Side-chain replacements in a minibinder against a bacterial ferritin-like diiron domain-containing protein

Target sequence: MAKLNDKDYDIVSVIYHSSQAAEICSKYVQDAAREGDKEAEQFFHDVQDKNESLVARGKDLLRSRM

Starting binder, 81 residues: SELKRRALKALQEAAEIIVRNNLPEKERNRVADKLFEKVKRMGVQEKDIKFTINILLTAVRKGIPLEQIKALIKITVDLMN

Computed backbone of the complex, before any changes:
Amino acid sequence: MAKLNDKDYDIVSVIYHSSQAAEICSKYVQDAAREGDKEAEQFFHDVQDKNESLVARGKDLLRSRM
Amino acid sequence: SELKRRALKALQEAAEIIVRNNLPEKERNRVADKLFEKVKRMGVQEKDIKFTINILLTAVRKGIPLEQIKALIKITVDLMN
């Protein structure tokens, strides 16, 4: 049986949650655009971009430990 | 890849069995042992199988919802070499 390791689980969990946040924000960008709210649209787009960067960073981190 | 697709299906099905039947730890370990051998026979490296099963069992122990466990498994399988 593989050794249980909270550290590795935590990395995968953060990748998951960041991916979910990016996906949700892509929908919120569309909502803001339909309403013509450019300030909210920019905010959600920025959050989406930041979370996508965290997903990429998390995957790189995980690859180095697999 | 076809190998990753087959491995993902087997790993997620095992998670379903464990969670939907509310298996106690000893039974979860028995399922995990059979899963290890099944996925090894598919050709997945032992280290990747052990890593992914660890994620599965840890998520089950933490009470993570089944659909989220499946997503965690997919993330791990997608990163396999």

The site comprises a helical surface of the target bearing Y9, V12, I15 and Y16, the adjoining L4, N5, D6 and D8, and a second stretch from K59 to M66. Binder helix 3 lies along target residues 4 to 12, and its F51 also reaches target L62 and M66. Binder helix 4 covers the area around target Y16 and sets L79 against the second stretch.

The structures and binding changes described here are computed predictions, not measurements. Each design is made from, and compared with, the best one so far, called the working design.

Design 1. Should I be replaced by N at position 55, recognition of the target is predicted to deteriorate. Both side chains reach from helix 3 to target Y9 and V12, so the likely cost is burying a polar amide against a nonpolar surface. The starting binder remains the working design.

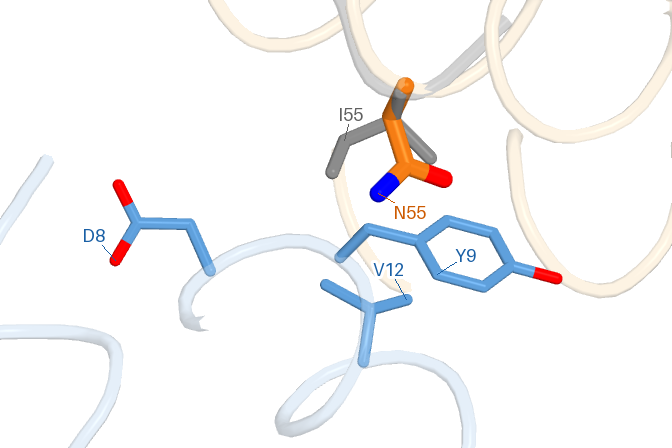
I to N at position 55, with the old side chain in gray, the new one in orange and target D8, Y9 and V12 in blue. Only one of the repeated predictions is pictured each time, with dashes for its possible hydrogen bonds; a bond that most other predictions lack is treated as absent in the text.

Design 2. For the variant with K to F at position 47 and T to W at position 76, predicted binding is far worse. F47 finds no lasting partner, while W76 on helix 4 meets target V12, L62 and M66. Binder I55 and L72 both lose target Y9, suggesting that the added bulk shifts the binder on the site. Neither replacement is kept.

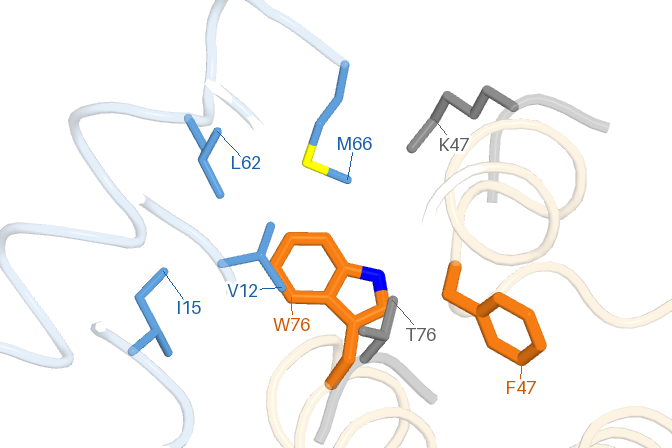
T to W at position 76 and K to F at position 47, with target V12, L62 and M66 and the old binder laid onto the new pose.

Design 3. Modeling suggests that, with R to K at position 61 and K to R at position 62, the binder gains affinity. Position 61 gives up its salt bridge to target D6, but R62 pairs with both D6 and D10 while still resting on target Y9. Its broad guanidinium group plausibly suits two neighboring carboxylates, although neither replacement is tested alone. This becomes the working design.

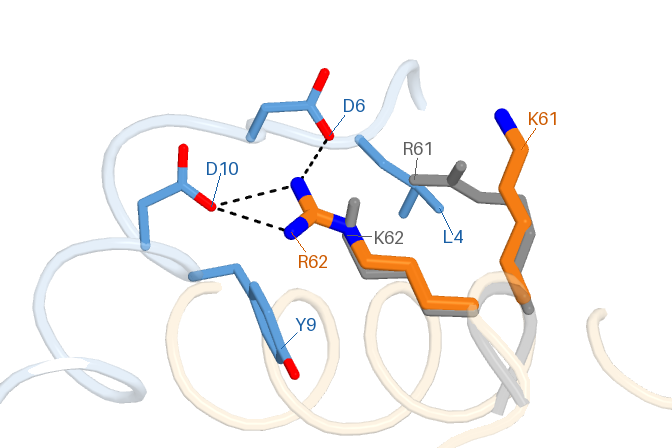
K to R at position 62 and R to K at position 61, with target L4, D6, Y9 and D10.

Design 4. F to Y at position 51 with N to W at position 54 may render the binder less potent in predicted binding. Y51 keeps the old contacts and adds target L4 and a hydrogen bond to the backbone of target D8. W54 preserves the contacts with target L4 and N5. These contacts do not explain the decline, and the pair is dropped.

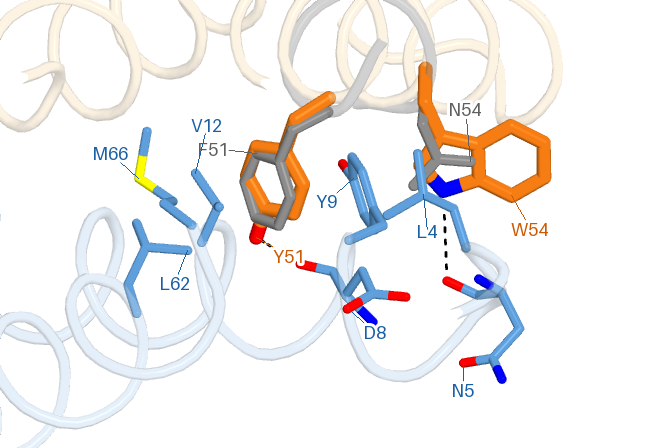
F to Y at position 51 and N to W at position 54, with target L4, N5, D8 and M66.

Design 5. L to E at position 72 is predicted to be affinity-enhancing. Like leucine, this helix 4 glutamate lies against target Y9, V12 and Y16, and it adds a hydrogen bond to Y9. Its methylene groups apparently preserve enough packing while the carboxylate engages the tyrosine hydroxyl. Although binder F51 and I75 lose target V12, E72 enters the working design.

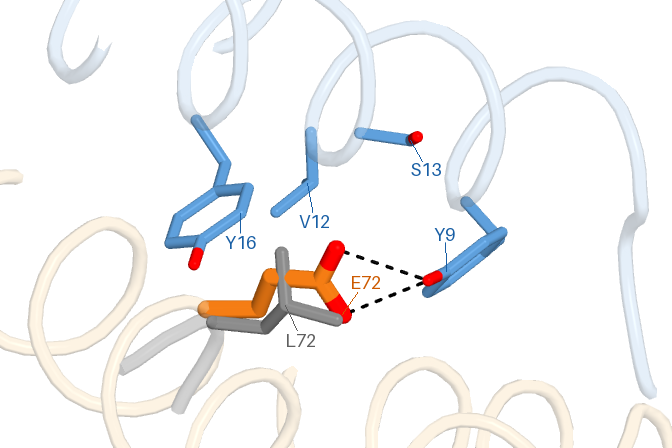
L to E at position 72, with target Y9, V12, S13 and Y16.

Design 6. Should D to L at position 48 and I to L at position 55 be combined, recognition is expected to weaken. L48 gains a hold on target M66, and L55 trades target D8 for L4. Binder N54 loses its hydrogen bond to the target N5 backbone, perhaps because helix 3 sits differently. The working design stands.

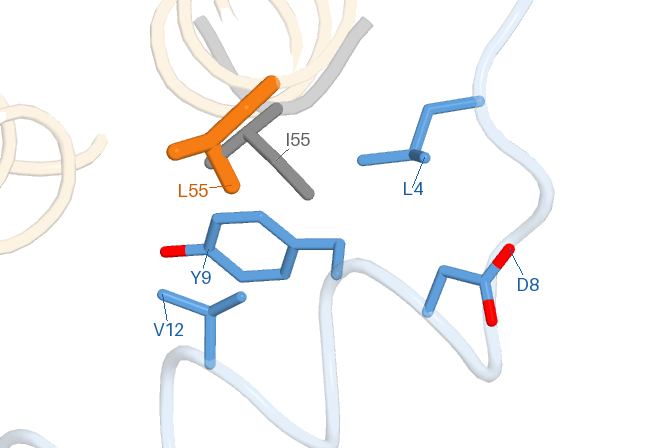
I to L at position 55, with target L4, D8, Y9 and V12.

Design 7. For the variant with R to Y at position 62, the modeled interface binds worse. Tyrosine stays against target Y9 and hydrogen-bonds to D6, but the salt bridges to target D6 and D10 disappear. A neutral hydroxyl seems a poor substitute for positive charge beside this acidic pair, and R62 stays.

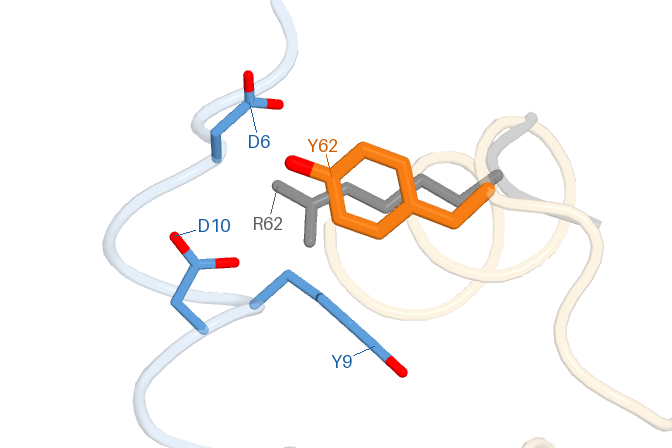
R to Y at position 62, with target D6, Y9 and D10.

Design 8. With I to L at position 55, L to W at position 57, Q to W at position 68 and E to L at position 72, modeling suggests a large loss of affinity. W68 adds target H17, but L55 leaves target D8 and W57 leaves target L4. The hydrogen bonds to target Y9 and N5 also go. Undoing design 5 probably contributes, though the effects cannot be separated, and all four are discarded.

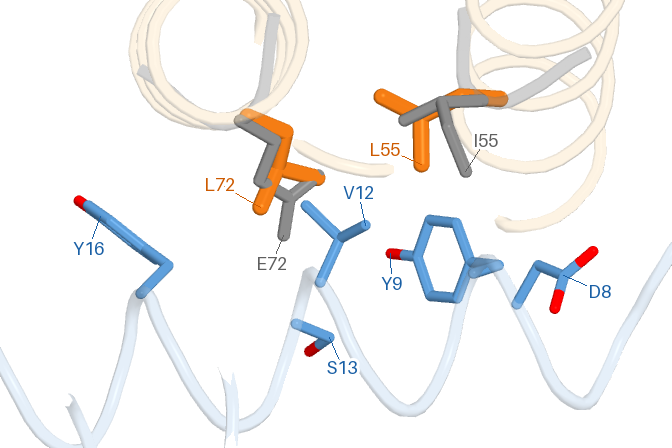
E to L at position 72 and I to L at position 55, with target D8, Y9, V12 and Y16.

Design 9. R to W at position 62 with I to Y at position 75 is predicted to render the binder far less potent at binding. W62 retains target Y9 but forfeits both salt bridges, a likely cost given design 7. Y75 touches target I15 and Y16 as isoleucine does, leaving its share unclear. Neither is adopted.

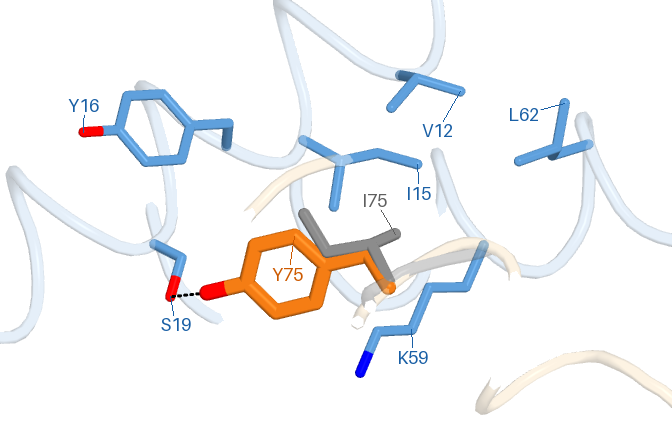
I to Y at position 75, with target V12, I15, Y16 and L62.

Design 10. The combination of R to V at position 62, E to M at position 72, I to A at position 75 and L to Y at position 79 is computed to be strongly affinity-reducing. No reliable bound arrangement emerges, so the new contacts are unknown. Removing the side chains that bond to target D6, D10 and Y9 is a plausible cause. The set is dropped.

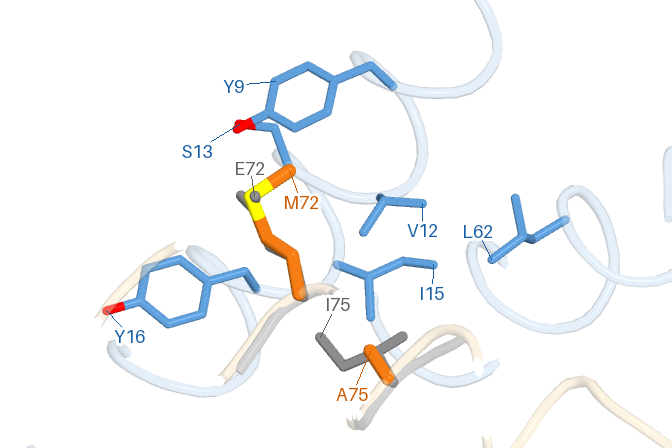
E to M at position 72 and I to A at position 75, laid onto the earlier design's pose beside target Y9, V12, I15 and Y16.

Design 11. Should N to E at position 29 and Q to P at position 45 be introduced, predicted recognition continues essentially unaltered. Position 29 on helix 2 only grazes target M1, and loop position 45 has no stable partner before or after. Both appear peripheral, and neither replacement is carried forward.

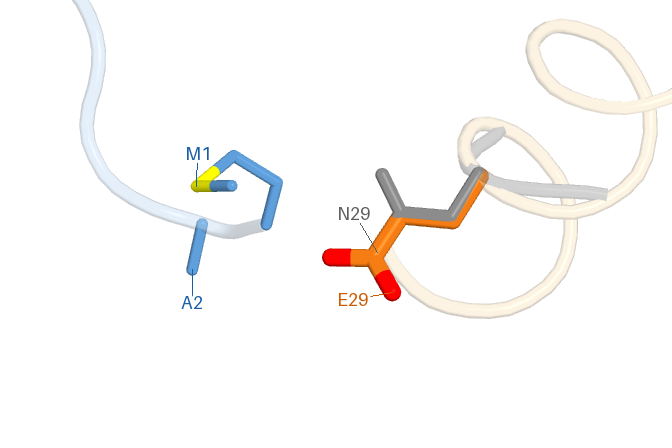
N to E at position 29, with target M1 and A2.

Design 12. For the variant with A to G at position 32, F to L at position 51, I to S at position 55 and T to M at position 76, predicted binding is worse. L51 loses target L62 and R65, and S55 loses target D8 and V12. M76 reaches V12, while G32 makes no lasting contact. Thinner packing along helix 3 may be responsible, and the working design is unchanged.

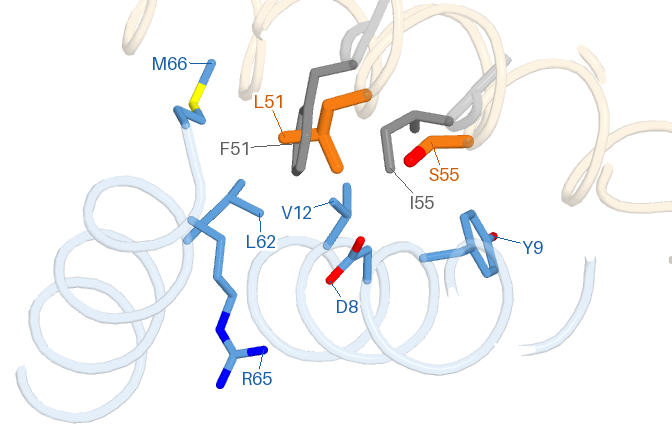
F to L at position 51 and I to S at position 55, with target D8, Y9, V12, L62, R65 and M66.

Design 13. Modeling suggests that, with A to I at position 32, the binder roughly retains its affinity. Alanine merely brushes target M1 and isoleucine has no persistent contact, so the larger side chain apparently has nothing to grip. A32 stays.

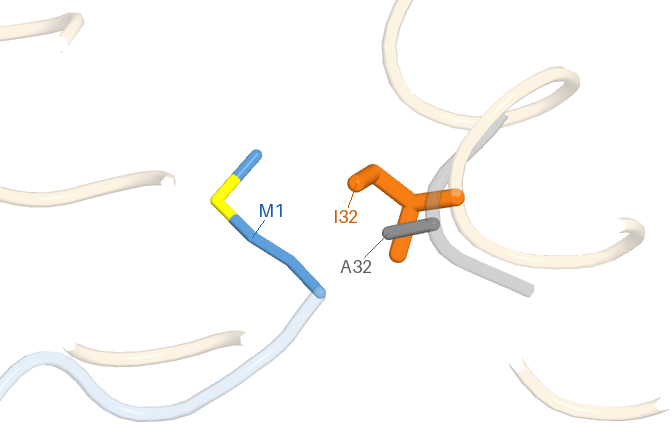
A to I at position 32, with target M1.

Design 14. Together, N to F at position 54, K to W at position 61, R to F at position 62 and E to T at position 72 are expected to make binding far weaker. The variant cannot be placed on the target with confidence. It lacks the side chains that bond to target N5, D6, D10 and Y9, and added aromatic surface apparently does not compensate. None is kept.

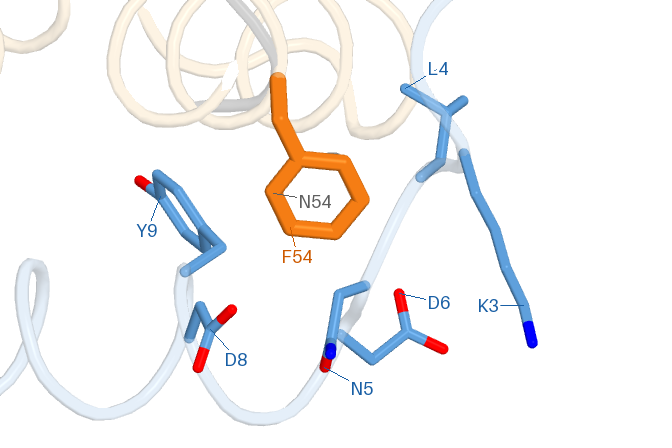
N to F at position 54, laid onto the earlier design's pose beside target L4, N5, D6 and D8.

Design 15. A to V at position 32 is predicted to be about affinity-neutral. Valine, like alanine, only skims target M1, again suggesting that this helix 2 position lies outside the interface proper. The working design keeps alanine.

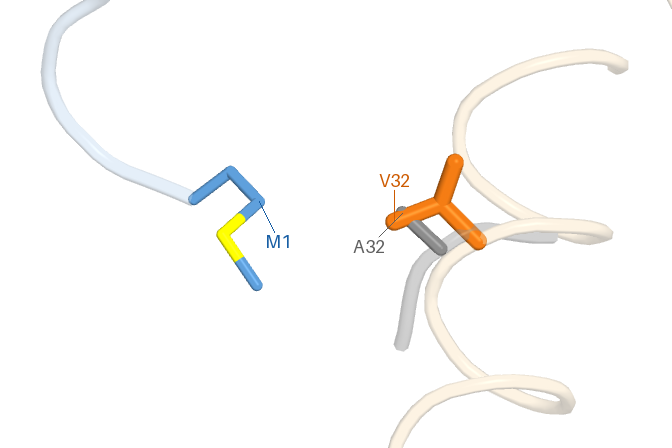
A to V at position 32, with target M1.

Design 16. Should K to I at position 50 and Q to Y at position 68 be made, modeled recognition deteriorates. Position 50 has no stable contact either way, and Y68 adds target H17 to Y16. Binder N54 shifts its hydrogen bond from the backbone of target N5 to K3, while binder T58 bonds to N5. These exchanges offer no clear cause, and the pair is set aside.

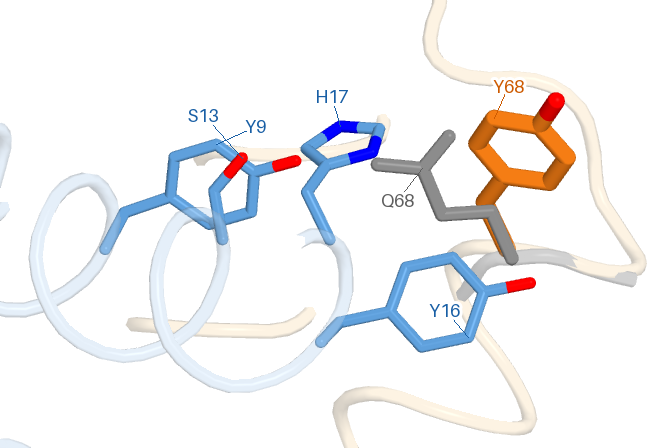
Q to Y at position 68, with target Y9, S13, Y16 and H17.

Design 17. For the variant with I to K at position 55 and L to E at position 79, computed binding is far worse. K55 loses target V12, and E79 leaves target M66 while forming a salt bridge with target R63. The hydrogen bond from binder N54 to target N5 also breaks. A charge at the nonpolar seat of position 55 may outweigh the new ion pair. Both replacements are discarded.

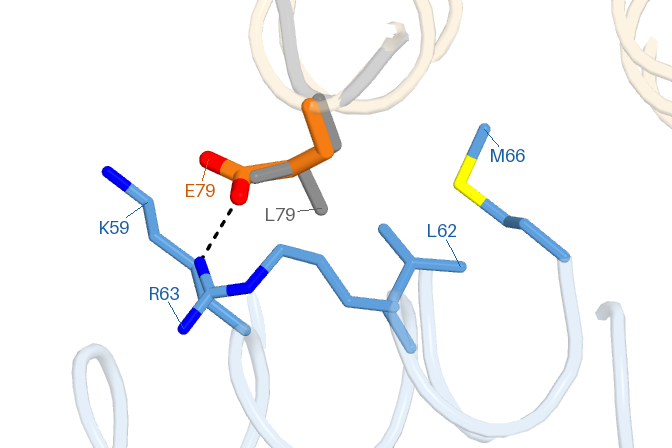
L to E at position 79, with target K59, L62, R63 and M66.

Design 18. Modeling suggests that, with E to P at position 72, the binder suffers a large loss of affinity. Proline keeps only target V12, giving up Y9 and Y16, and binder Q68 also loses Y16. Lacking a backbone amide hydrogen, proline probably distorts helix 4 as well. E72 stays.

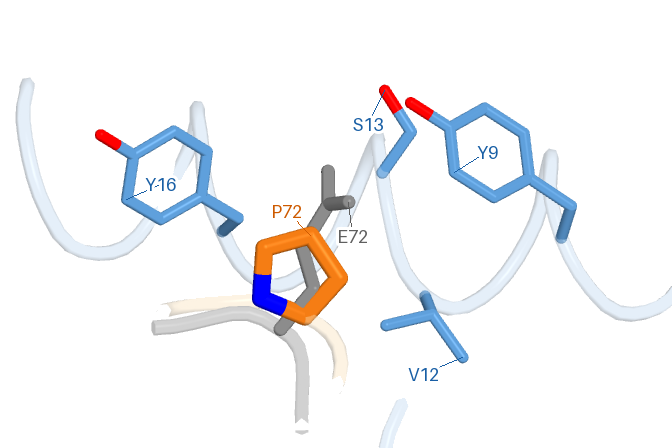
E to P at position 72, with target Y9, V12, S13 and Y16.

Design 19. D to Y at position 48, T to V at position 58, L to N at position 79 and M to W at position 80 may together render the binder more potent in predicted binding. Y48 and the loop residue W80 both settle against target M66, which their predecessors hardly reach. N79 trades target M66 for R63, and V58 adds target L4 to Y9 as binder N54 releases L4. Fuller nonpolar coverage may explain the gain, though no replacement is isolated. All four are kept.

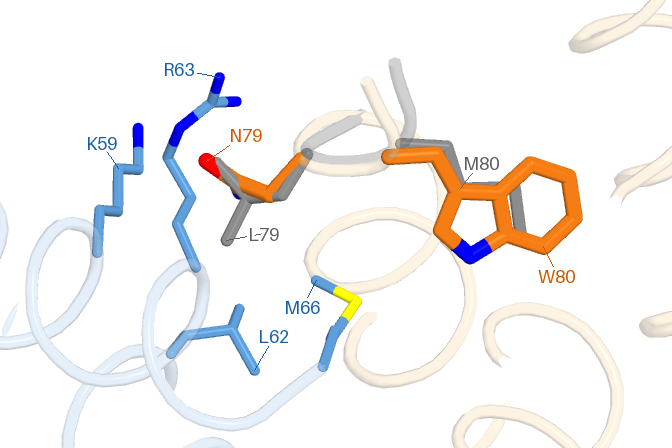
L to N at position 79 and M to W at position 80, with target K59, L62, R63 and M66.

Design 19 is the best overall, with a confidently modeled interface and far better predicted binding than the starting binder. It carries K61 and R62 from design 3, E72 from design 5, and its own Y48, V58, N79 and W80.

Final sequence: SELKRRALKALQEAAEIIVRNNLPEKERNRVADKLFEKVKRMGVQEKYIKFTINILLVAVKRGIPLEQIKAEIKITVDNWN

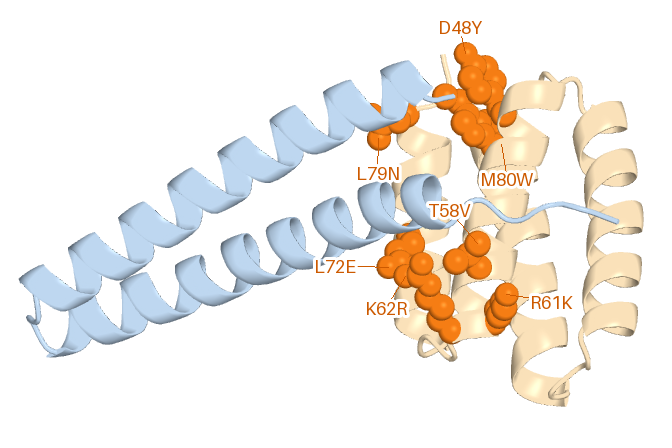
The whole final complex, with the target in pale blue, the binder in pale orange and side chains that differ from the start as orange spheres.

The predictions favor a binder that covers target Y9, V12 and Y16 with helices 3 and 4 and adds well-matched polar contacts. At binder position 62 they favor arginine, which pairs with target D6 and D10. At position 72 they favor glutamate, which packs while hydrogen-bonding to target Y9. Position 55 appears to need a closely fitting nonpolar side chain, since every design that replaces its isoleucine fares worse, although only asparagine is tested alone.

On the evidence of combined replacements, the predictions also favor keeping binder F51, N54, Q68 and I75, placing aromatic rings at positions 48 and 80 against target M66, and using valine at 58, with asparagine tolerated at 79. They disfavor proline at 72, loss of the positive charge at 62, polar or charged residues at 55, and the tested combinations that put new aromatic residues at 54, 68, 75 or 76, even where these add contacts. Replacements at the outlying positions 29, 32 and 45 make little predicted difference.